# An antibody against a bacterial HEAT repeat domain-containing protein

Target: MVFNLLKNESASQRIQAVNYSEELSSPDSEIIEALINTLNSDKSTNVRLAAVYSLARFKTNNKVKNAFIETLNKQDDPMIQIVIINILVEMEEVKAVDELQDLLRNKDLNEQVKKQAEMGVEVLS

Starting antibody Fv: VH: QVQLVESGGGVVQPGRSLRLSCAASGFTFSKHRMHWVRQTPDRGLEWVAIITQHGSKKFYADSVKGRFTISRDNYKNTLYLQMNSLRAEDTAVYFCAREEFDVRTRSSRLYWGQGTLVTVSS VL: DIQMTQSPSTLSASVGDRVTITCRASQSVYDDLAWYQQKPGKAPKLLIYKASTLETGVPSRFSGSGSGTEFTLTISGLQPDDFVTYYCLQEQKPYTFGQGTKVEIK

In silico complex, binder last:
């Protein structure tokens, strides 16, 4: 059910699929993987952002932590980047420092993302 | 005093393996990306590999990809280069280098060890 | 890979001369360009980073300029110790050195 809705042509329907996945009980590894795929590949910024918030519930899941670290430099939207940085700081994930400094090497980085990444390096270091 | 001391170089036959080490002291090792760079008289300086502060990302030159592995032990303050399937063209002085990255200016500086010689010959 | 073309390969000069070494990148490296000096048998030593910023302890006769794809190292008033080899390094992605410039005494 959720998997089919995540492939719908409508971004609104894909957001509803993400929201529906939040109503499911205990985390299913297939649901988590589907949300990670949505985060990494969905063409809609709003759908990707919804996936970020849905995945943020799994604060101790190593697959989710690693997915946030790995996607950070692949995202091109400043809001998604800022939200992920904040989540990684909340999770106290020291490995995020490597990715934050890699992000800061991007000379075209949005100024607010730059400031957030600098804060993340300071706090997590 | 900041120091980087490479070791593990020597003479090996083609197809064999060798492991280089770089002992770091005088700075907080885990706060720095680390590099291996090699040099020959005829080809000059060639970047080989980079490893991030906690080892989450590794980057390799195309000439060594699949044969060399960079790693680090932040407890022992040691950088490693595992060199497999060695070829004659891998003969070089191998340097380790510490990267200083300033997050505010987003600039890098490399500071180098003295190097260790690897000779690959029959 | 970003290719770095460094010129000249060899440069002959006298003590007191002003010399210029050039590096050209195959695509923009912004200001992620460094210059290193290497004396025979020694490790490279940082002179200039971020295209134009002088490293602490490096004499002011060394200067760097450029951005994007064209960069120069200038040595004003060559000293005896400056007759060594110089390399540029791009640090944008991944890392690529120029082939070096040997400065020889005339």
């Amino acid at each position: 059910m959720v998997f089919n809705l995540l492939k719908n042509e409508s971004a609104s329907q894909r957001i509803q699929a993400v929201n529906y996945s939040e109503e499911l009980s205990s985390p299913d590894s297939e649901i988590i993987e589907a949300l990670i795929n949505t985060l990494n590949s969905d063409k809609s910024t709003n759908v990707r952002l919804a996936a970020v918030y849905s995945l943020a519930r799994f604060k101790t899941n190593n697959k989710v932590k690693n997915a946030f670290i790995e996607t950070l430099n692949k995202q091109d939207d400043p809001m998604i980047q800022i939200v992920i940085i904040n989540i990684l700081v909340e999770m106290e994930e020291v490995k995020a420092v490597d990715e934050l400094q890699d992000l800061l090497r991007n000379k075209d980085l949005n100024e607010q993302v730059k400031k957030q990444a600098e804060m993340g390096v300071e706090v997590l270091s | 005093q900041v120091q980087l001391v490479e070791s593990g170089g020597g003479v090996v036959q083609p197809g064999r393996s060798l492991r280089l080490s770089c002992a770091a002291s005088g700075f907080t090792f885990s706060k720095h990306r680390m590099h291996w760079v090699r040099q020959t008289p005829d080809r000059g300086l060639e970047w080989v590999a980079i490893i991030t502060q906690h080892g989450s990302k590794k980057f390799y030159a195309d000439s060594v990809k699949g044969r060399f592995t960079i790693s680090r032990d932040n407890y022992k303050n040691t950088l490693y280069l595992q060199m497999n399937s060695l070829r004659a063209e891998d003969t070089a002085v191998y340097f380790c280098a510490r990267e200083e990255f300033d997050v505010r200016t987003r600039s890098s500086r490399l500071y180098w060890g003295q190097g260790t010689l690897v000779t690959v010959s029959s | 890979d970003i290719q770095m073309t460094q010129s000249p390969s060899t440069l002959s000069a006298s003590v007191g001369d002003r010399v210029t070494i050039t590096c050209r990148a195959s695509q923009s490296v912004y200001d992620d360009l460094a210059w290193y000096q290497q004396k025979p048998g020694k490790a490279p030593k940082l002179l200039i980073y971020k295209a134009s910023t002088l490293e602490t302890g490096v004499p002011s006769r060394f200067s760097g300029s450029g951005s994007g794809t064209e960069f120069t190292l200038t040595i004003s008033g060559l000293q005896p110790d400056d007759f060594v080899t110089y390399y540029c390094l791009q640090e944008q992605k991944p890392y690529t050195f120029g082939q070096g410039t040997k400065v020889e005494i005339k």

The site centres on a helical stretch carrying target D98, Q101, L104 and R105, and the following loop with K107 and D108. HC and LC mark the antibody's heavy and light chains, each numbered sequentially. Every structure and binding outcome here is computed rather than measured.

## The heavy-chain loops and CDR-L1

Problem: Do HC F101D and LC Y30R make this binder stickier?

Solution: No, it is predicted to be far less sticky. HC F101 rests against target Q101, L104 and R105, while LC Y30 contacts target K107 and hydrogen-bonds to D108. Replacing both rings with charges probably sacrifices that packing; no reliable pose emerges.

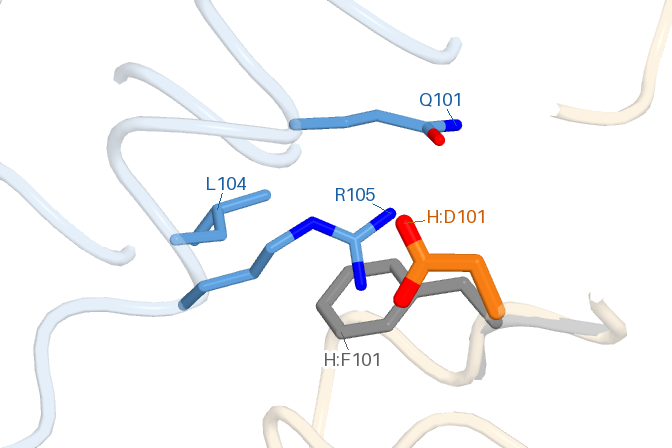
HC F101D overlaid on the earlier pose, old side chain gray and new orange, with target Q101, L104 and R105 blue. In every panel, a dashed line is a polar contact in that particular model; the text follows the consensus of the predictions, so the two can differ.

Problem: Is HC G55D with HC E99K a gain, a loss or neutral?

Solution: A large predicted loss. Lysine replaces a salt-bridge partner of target R105, and aspartate arrives near target D98. Either could cause repulsion, though the binder's placement is uncertain.

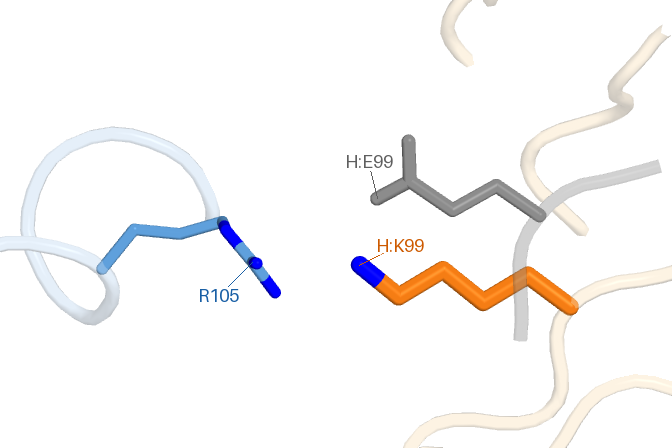
HC E99K beside target R105.

Problem: Gain, loss or no change from HC F101I and LC Y30L?

Solution: Loss, computed to be large. Both replacements are hydrophobic, yet no convincing complex forms. Flat rings, or tyrosine's bond to target D108, may matter beyond greasiness.

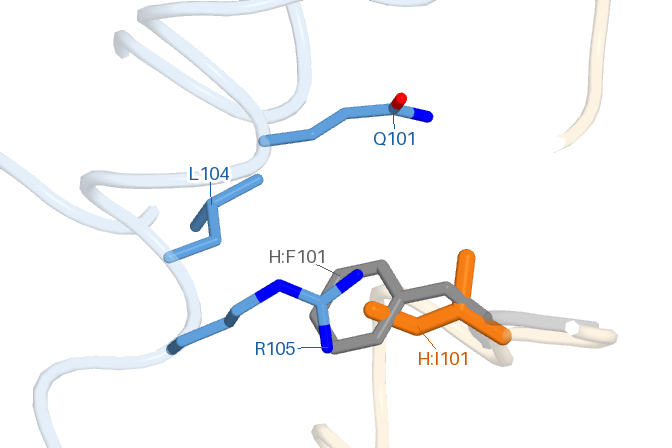
HC F101I with target Q101, L104 and R105.

Problem: Should HC F101H with HC S108A bind worse than the start?

Solution: Yes, far worse in prediction. Histidine is smaller and more polar than phenylalanine, perhaps suiting target L104 poorly, while the serine only grazes target R105. With two changes and no dependable pose, blame stays unassigned.

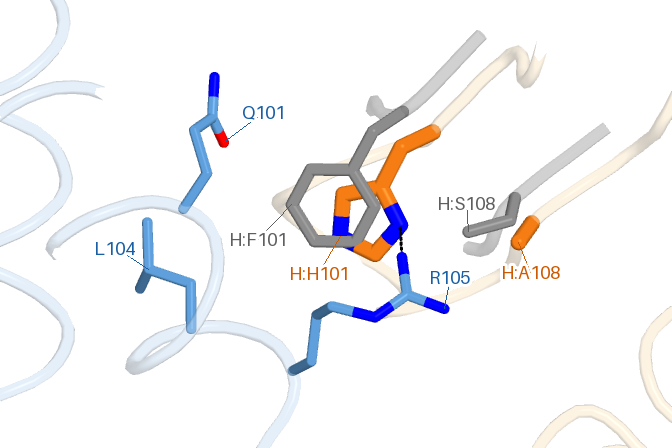
HC F101H and S108A with target Q101, L104 and R105.

Problem: Do HC S108A and LC Y30A improve stickiness?

Solution: No, predicted binding falls sharply. Alanine cannot reproduce tyrosine's contacts with target K107 and D108, and the pose becomes doubtful. HC S108A, shared with the previous trial, could also contribute.

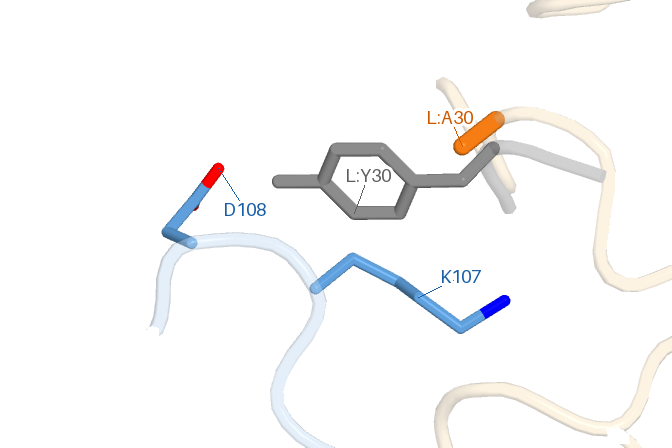
LC Y30A overlaid on the earlier pose, with target K107 and D108.

## Around target R105 and K107

Problem: How would you label HC R33E with LC Y95F: gain, loss or neutral?

Solution: A predicted gain, and both changes are kept. Arginine puts a positive charge beside target R105; glutamate instead forms a salt bridge with it and hydrogen-bonds to target Q101. CDR-H2 also gains contacts with target K95 and D98. LC F95 merely brushes target R105, so the charge reversal is the likelier cause, though it is not tested alone.

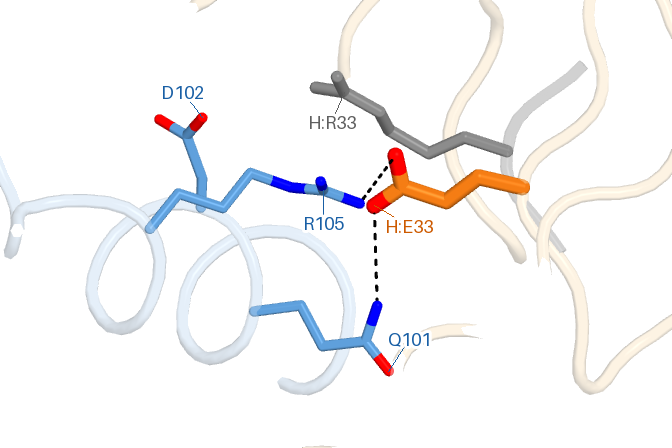
HC R33E with target Q101, D102 and R105.

Problem: Gain, loss or no change from HC K31D and LC K93R?

Solution: Essentially no predicted change, so neither is kept. HC position 31 scarcely reaches target S125 either way. LC R93, like lysine, pairs with target D102 while lying against positive R105. HC Q53 loses a backbone bond to target D98.

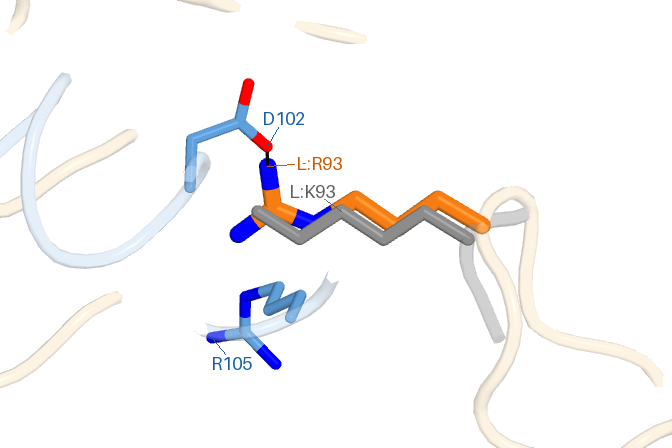
LC K93R with target D102 and R105.

Problem: Should LC Y30F with LC D32H bind worse than the best design so far?

Solution: Yes, it is expected to bind far worse. Phenylalanine lacks the hydroxyl for bonding to target D108, and histidine removes an acid paired with target K107. Either loss might explain why no trustworthy pose appears.

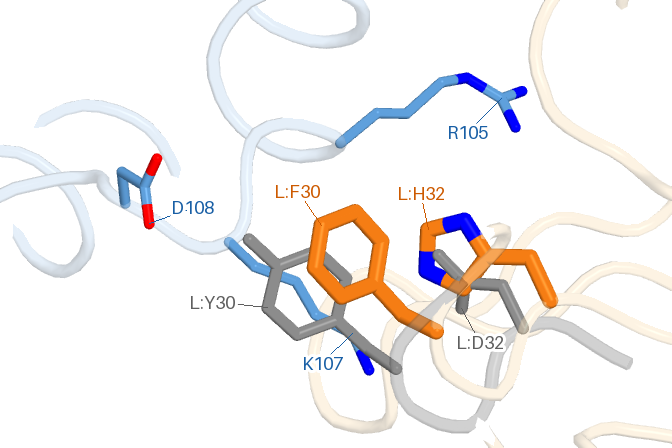
LC Y30F and D32H with target R105, K107 and D108.

## CDR-H2 and the light-chain contacts

Problem: Do HC Q53R and HC G55S make the binder stickier?

Solution: Yes, stickier by prediction, and both carry forward. Arginine preserves glutamine's bonds to target D98 and Q101, and its longer reach adds packing against V97 and a hydrogen bond to S125. Serine retains glycine's backbone bond to target D98. The added contacts plausibly explain the gain.

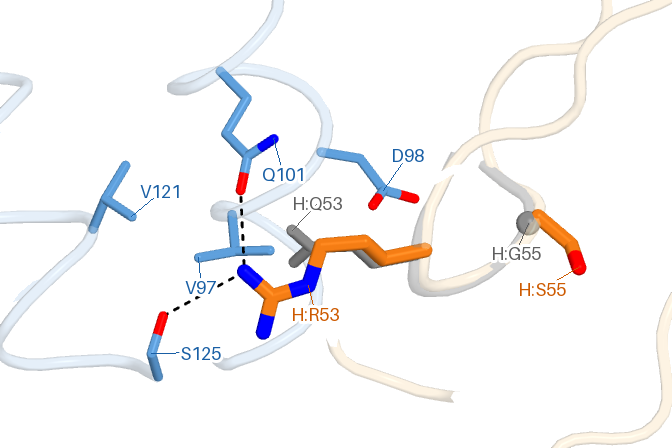
HC Q53R and G55S with target V97, D98, Q101 and S125.

Problem: Is HC H54K with LC K93D a gain, a loss or neutral?

Solution: A large computed loss. Histidine lies against target K95 and D98, where lysine might be repelled by K95. Aspartate could suit target R105, but acidic D102 is also nearby. Without a settled pose, both explanations are tentative.

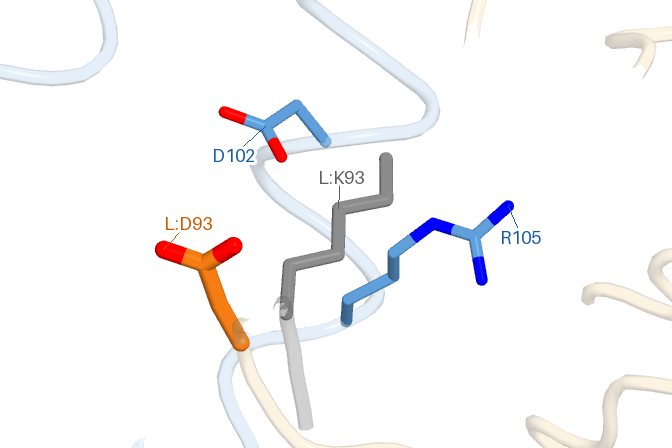
LC K93D overlaid on the earlier pose, with target D102 and R105.

Problem: Gain, loss or no change from LC Y30E and LC D32Y?

Solution: Loss, predicted to be large. Glutamate still touches target K107 but misses the hydrogen bond to D108. The new tyrosine trades a salt bridge with target K107 for a bond to R105's backbone. CDR-H3 also loses contacts, suggesting the disturbance spreads.

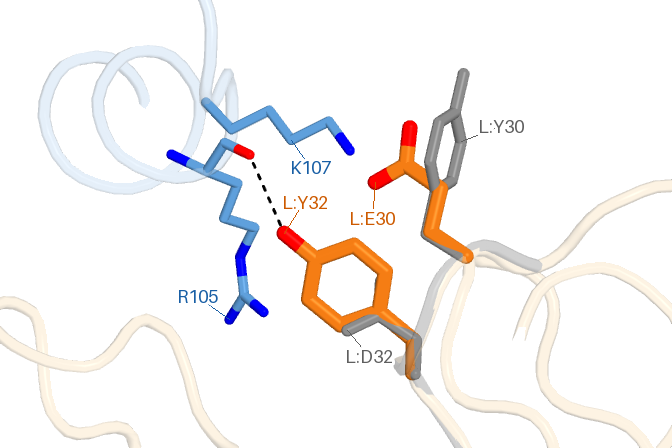
LC Y30E and D32Y with target R105 and K107, the old binder overlaid on the new pose.

Problem: Should we expect worse binding from HC K57R with HC R104Y?

Solution: No, the prediction is about the same, and neither is kept. Arginine preserves lysine's salt bridges to target E99 and D102. Tyrosine turns glancing contact into packing against target E118 and E122, hydrogen-bonding to the latter. The contacts do not explain why no gain follows.

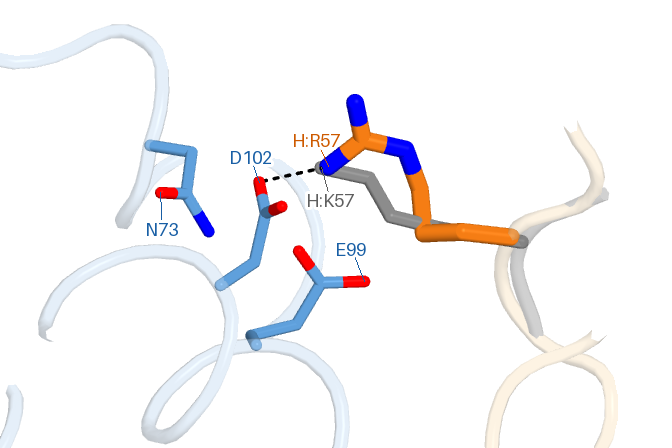
HC K57R with target N73, E99 and D102.

Problem: Is the binder stickier with HC S56V and LC K93I?

Solution: Yes, modelled binding improves, and both are kept. Valine gives up serine's side-chain bond to target D98 but keeps the backbone bond and adds packing against K95. Isoleucine contacts target R105 without lysine's charge, probably easing repulsion. Neighbours adjust too: HC H54 gains a hydrogen bond to target D98, while HC R53 and S108 each lose a bond to the target.

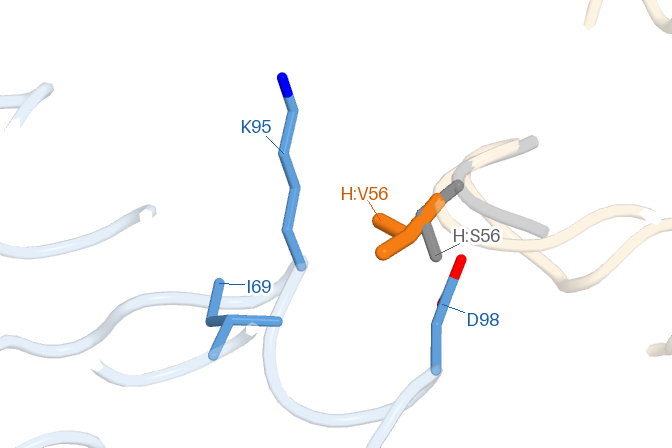
HC S56V with target I69, K95 and D98.

## Facing target Q101 and R105

Problem: Which label fits HC R53T with LC F95L: gain, loss or neutral?

Solution: A large predicted loss. Threonine bonds to target D98 but seems too short for arginine's contacts with V97, Q101 and S125. Leucine loses phenylalanine's faint touch on target R105, and LC D31 and I93 lose contacts as well.

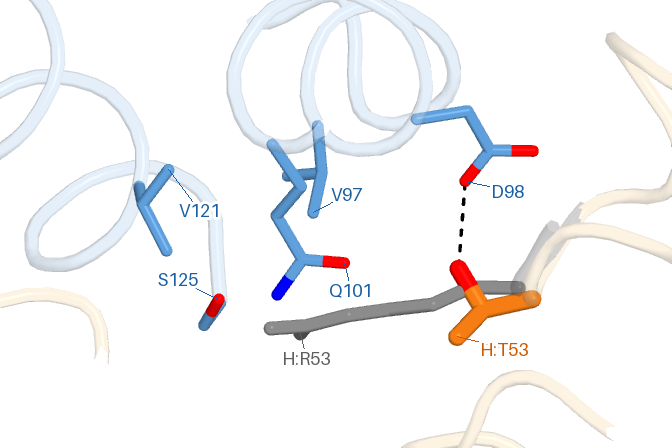
HC R53T with target V97, D98, Q101 and S125.

Problem: Gain, loss or no change from HC S55N and HC E99W?

Solution: Loss, and a steep one as modelled. Asparagine could keep serine's backbone bond to target D98, but bulky tryptophan cannot form glutamate's salt bridge with target R105. No credible pose results, echoing the trial containing HC E99K.

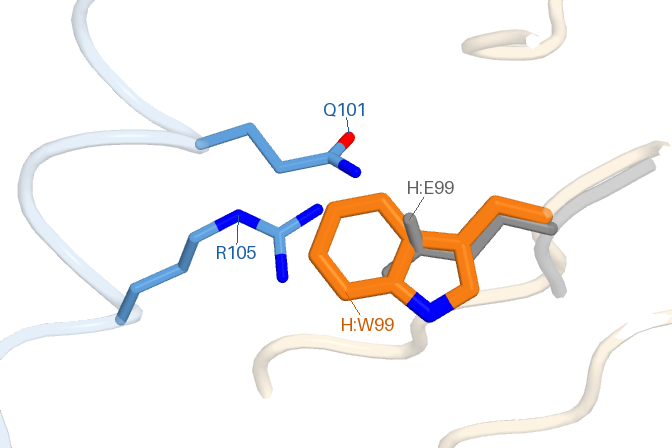
HC E99W overlaid on the earlier pose, with target Q101 and R105.

Problem: Should HC E33K with HC R106K bind worse than the best design so far?

Solution: Yes, far worse by prediction. HC K33 returns positive charge to target R105's neighbourhood. HC R106 lies along target L104, K107 and K114 and bonds to N106's backbone, which lysine may imitate poorly. The pose is too uncertain to say more.

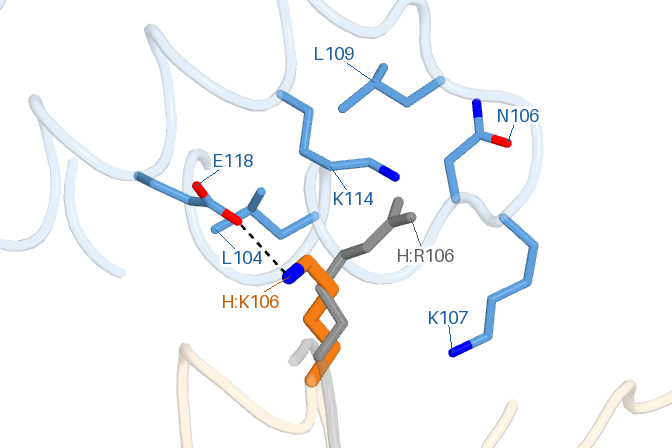
HC R106K with target L104, N106, K107 and K114.

## The whole interface

The best design carries HC R33E, Q53R, G55S and S56V with LC K93I and Y95F. It is confidently posed and predicted to bind far better than the start.

Final sequence: VH: QVQLVESGGGVVQPGRSLRLSCAASGFTFSKHEMHWVRQTPDRGLEWVAIITRHSVKKFYADSVKGRFTISRDNYKNTLYLQMNSLRAEDTAVYFCAREEFDVRTRSSRLYWGQGTLVTVSS VL: DIQMTQSPSTLSASVGDRVTITCRASQSVYDDLAWYQQKPGKAPKLLIYKASTLETGVPSRFSGSGSGTEFTLTISGLQPDDFVTYYCLQEQIPFTFGQGTKVEIK

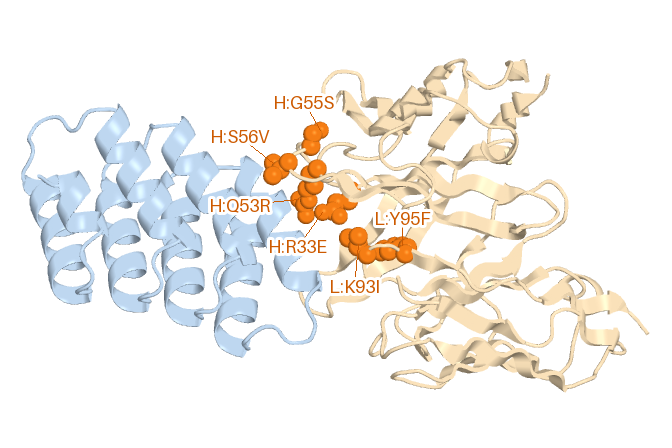
The final complex, target pale blue and binder pale orange, with side chains differing from the start as orange spheres.

What does this target want? Around target R105, the predictions favor acids at HC 33 and 99 and uncharged packing from LC I93. Around target D98, they favor hydrogen bonds from CDR-H2, packing from HC H54 and V56, and a long arginine at HC 53. Either lysine or arginine at HC 57 suits target E99 and D102.

They also favor keeping HC F101, V103 and R106 against target L104, LC Y30 bonded to target D108, and acidic LC D31 and D32 beside target K107. They disfavor added positive charge near target R105 and replacement of HC F101 or LC Y30. Because every trial pairs two changes, each single-position preference remains an inference.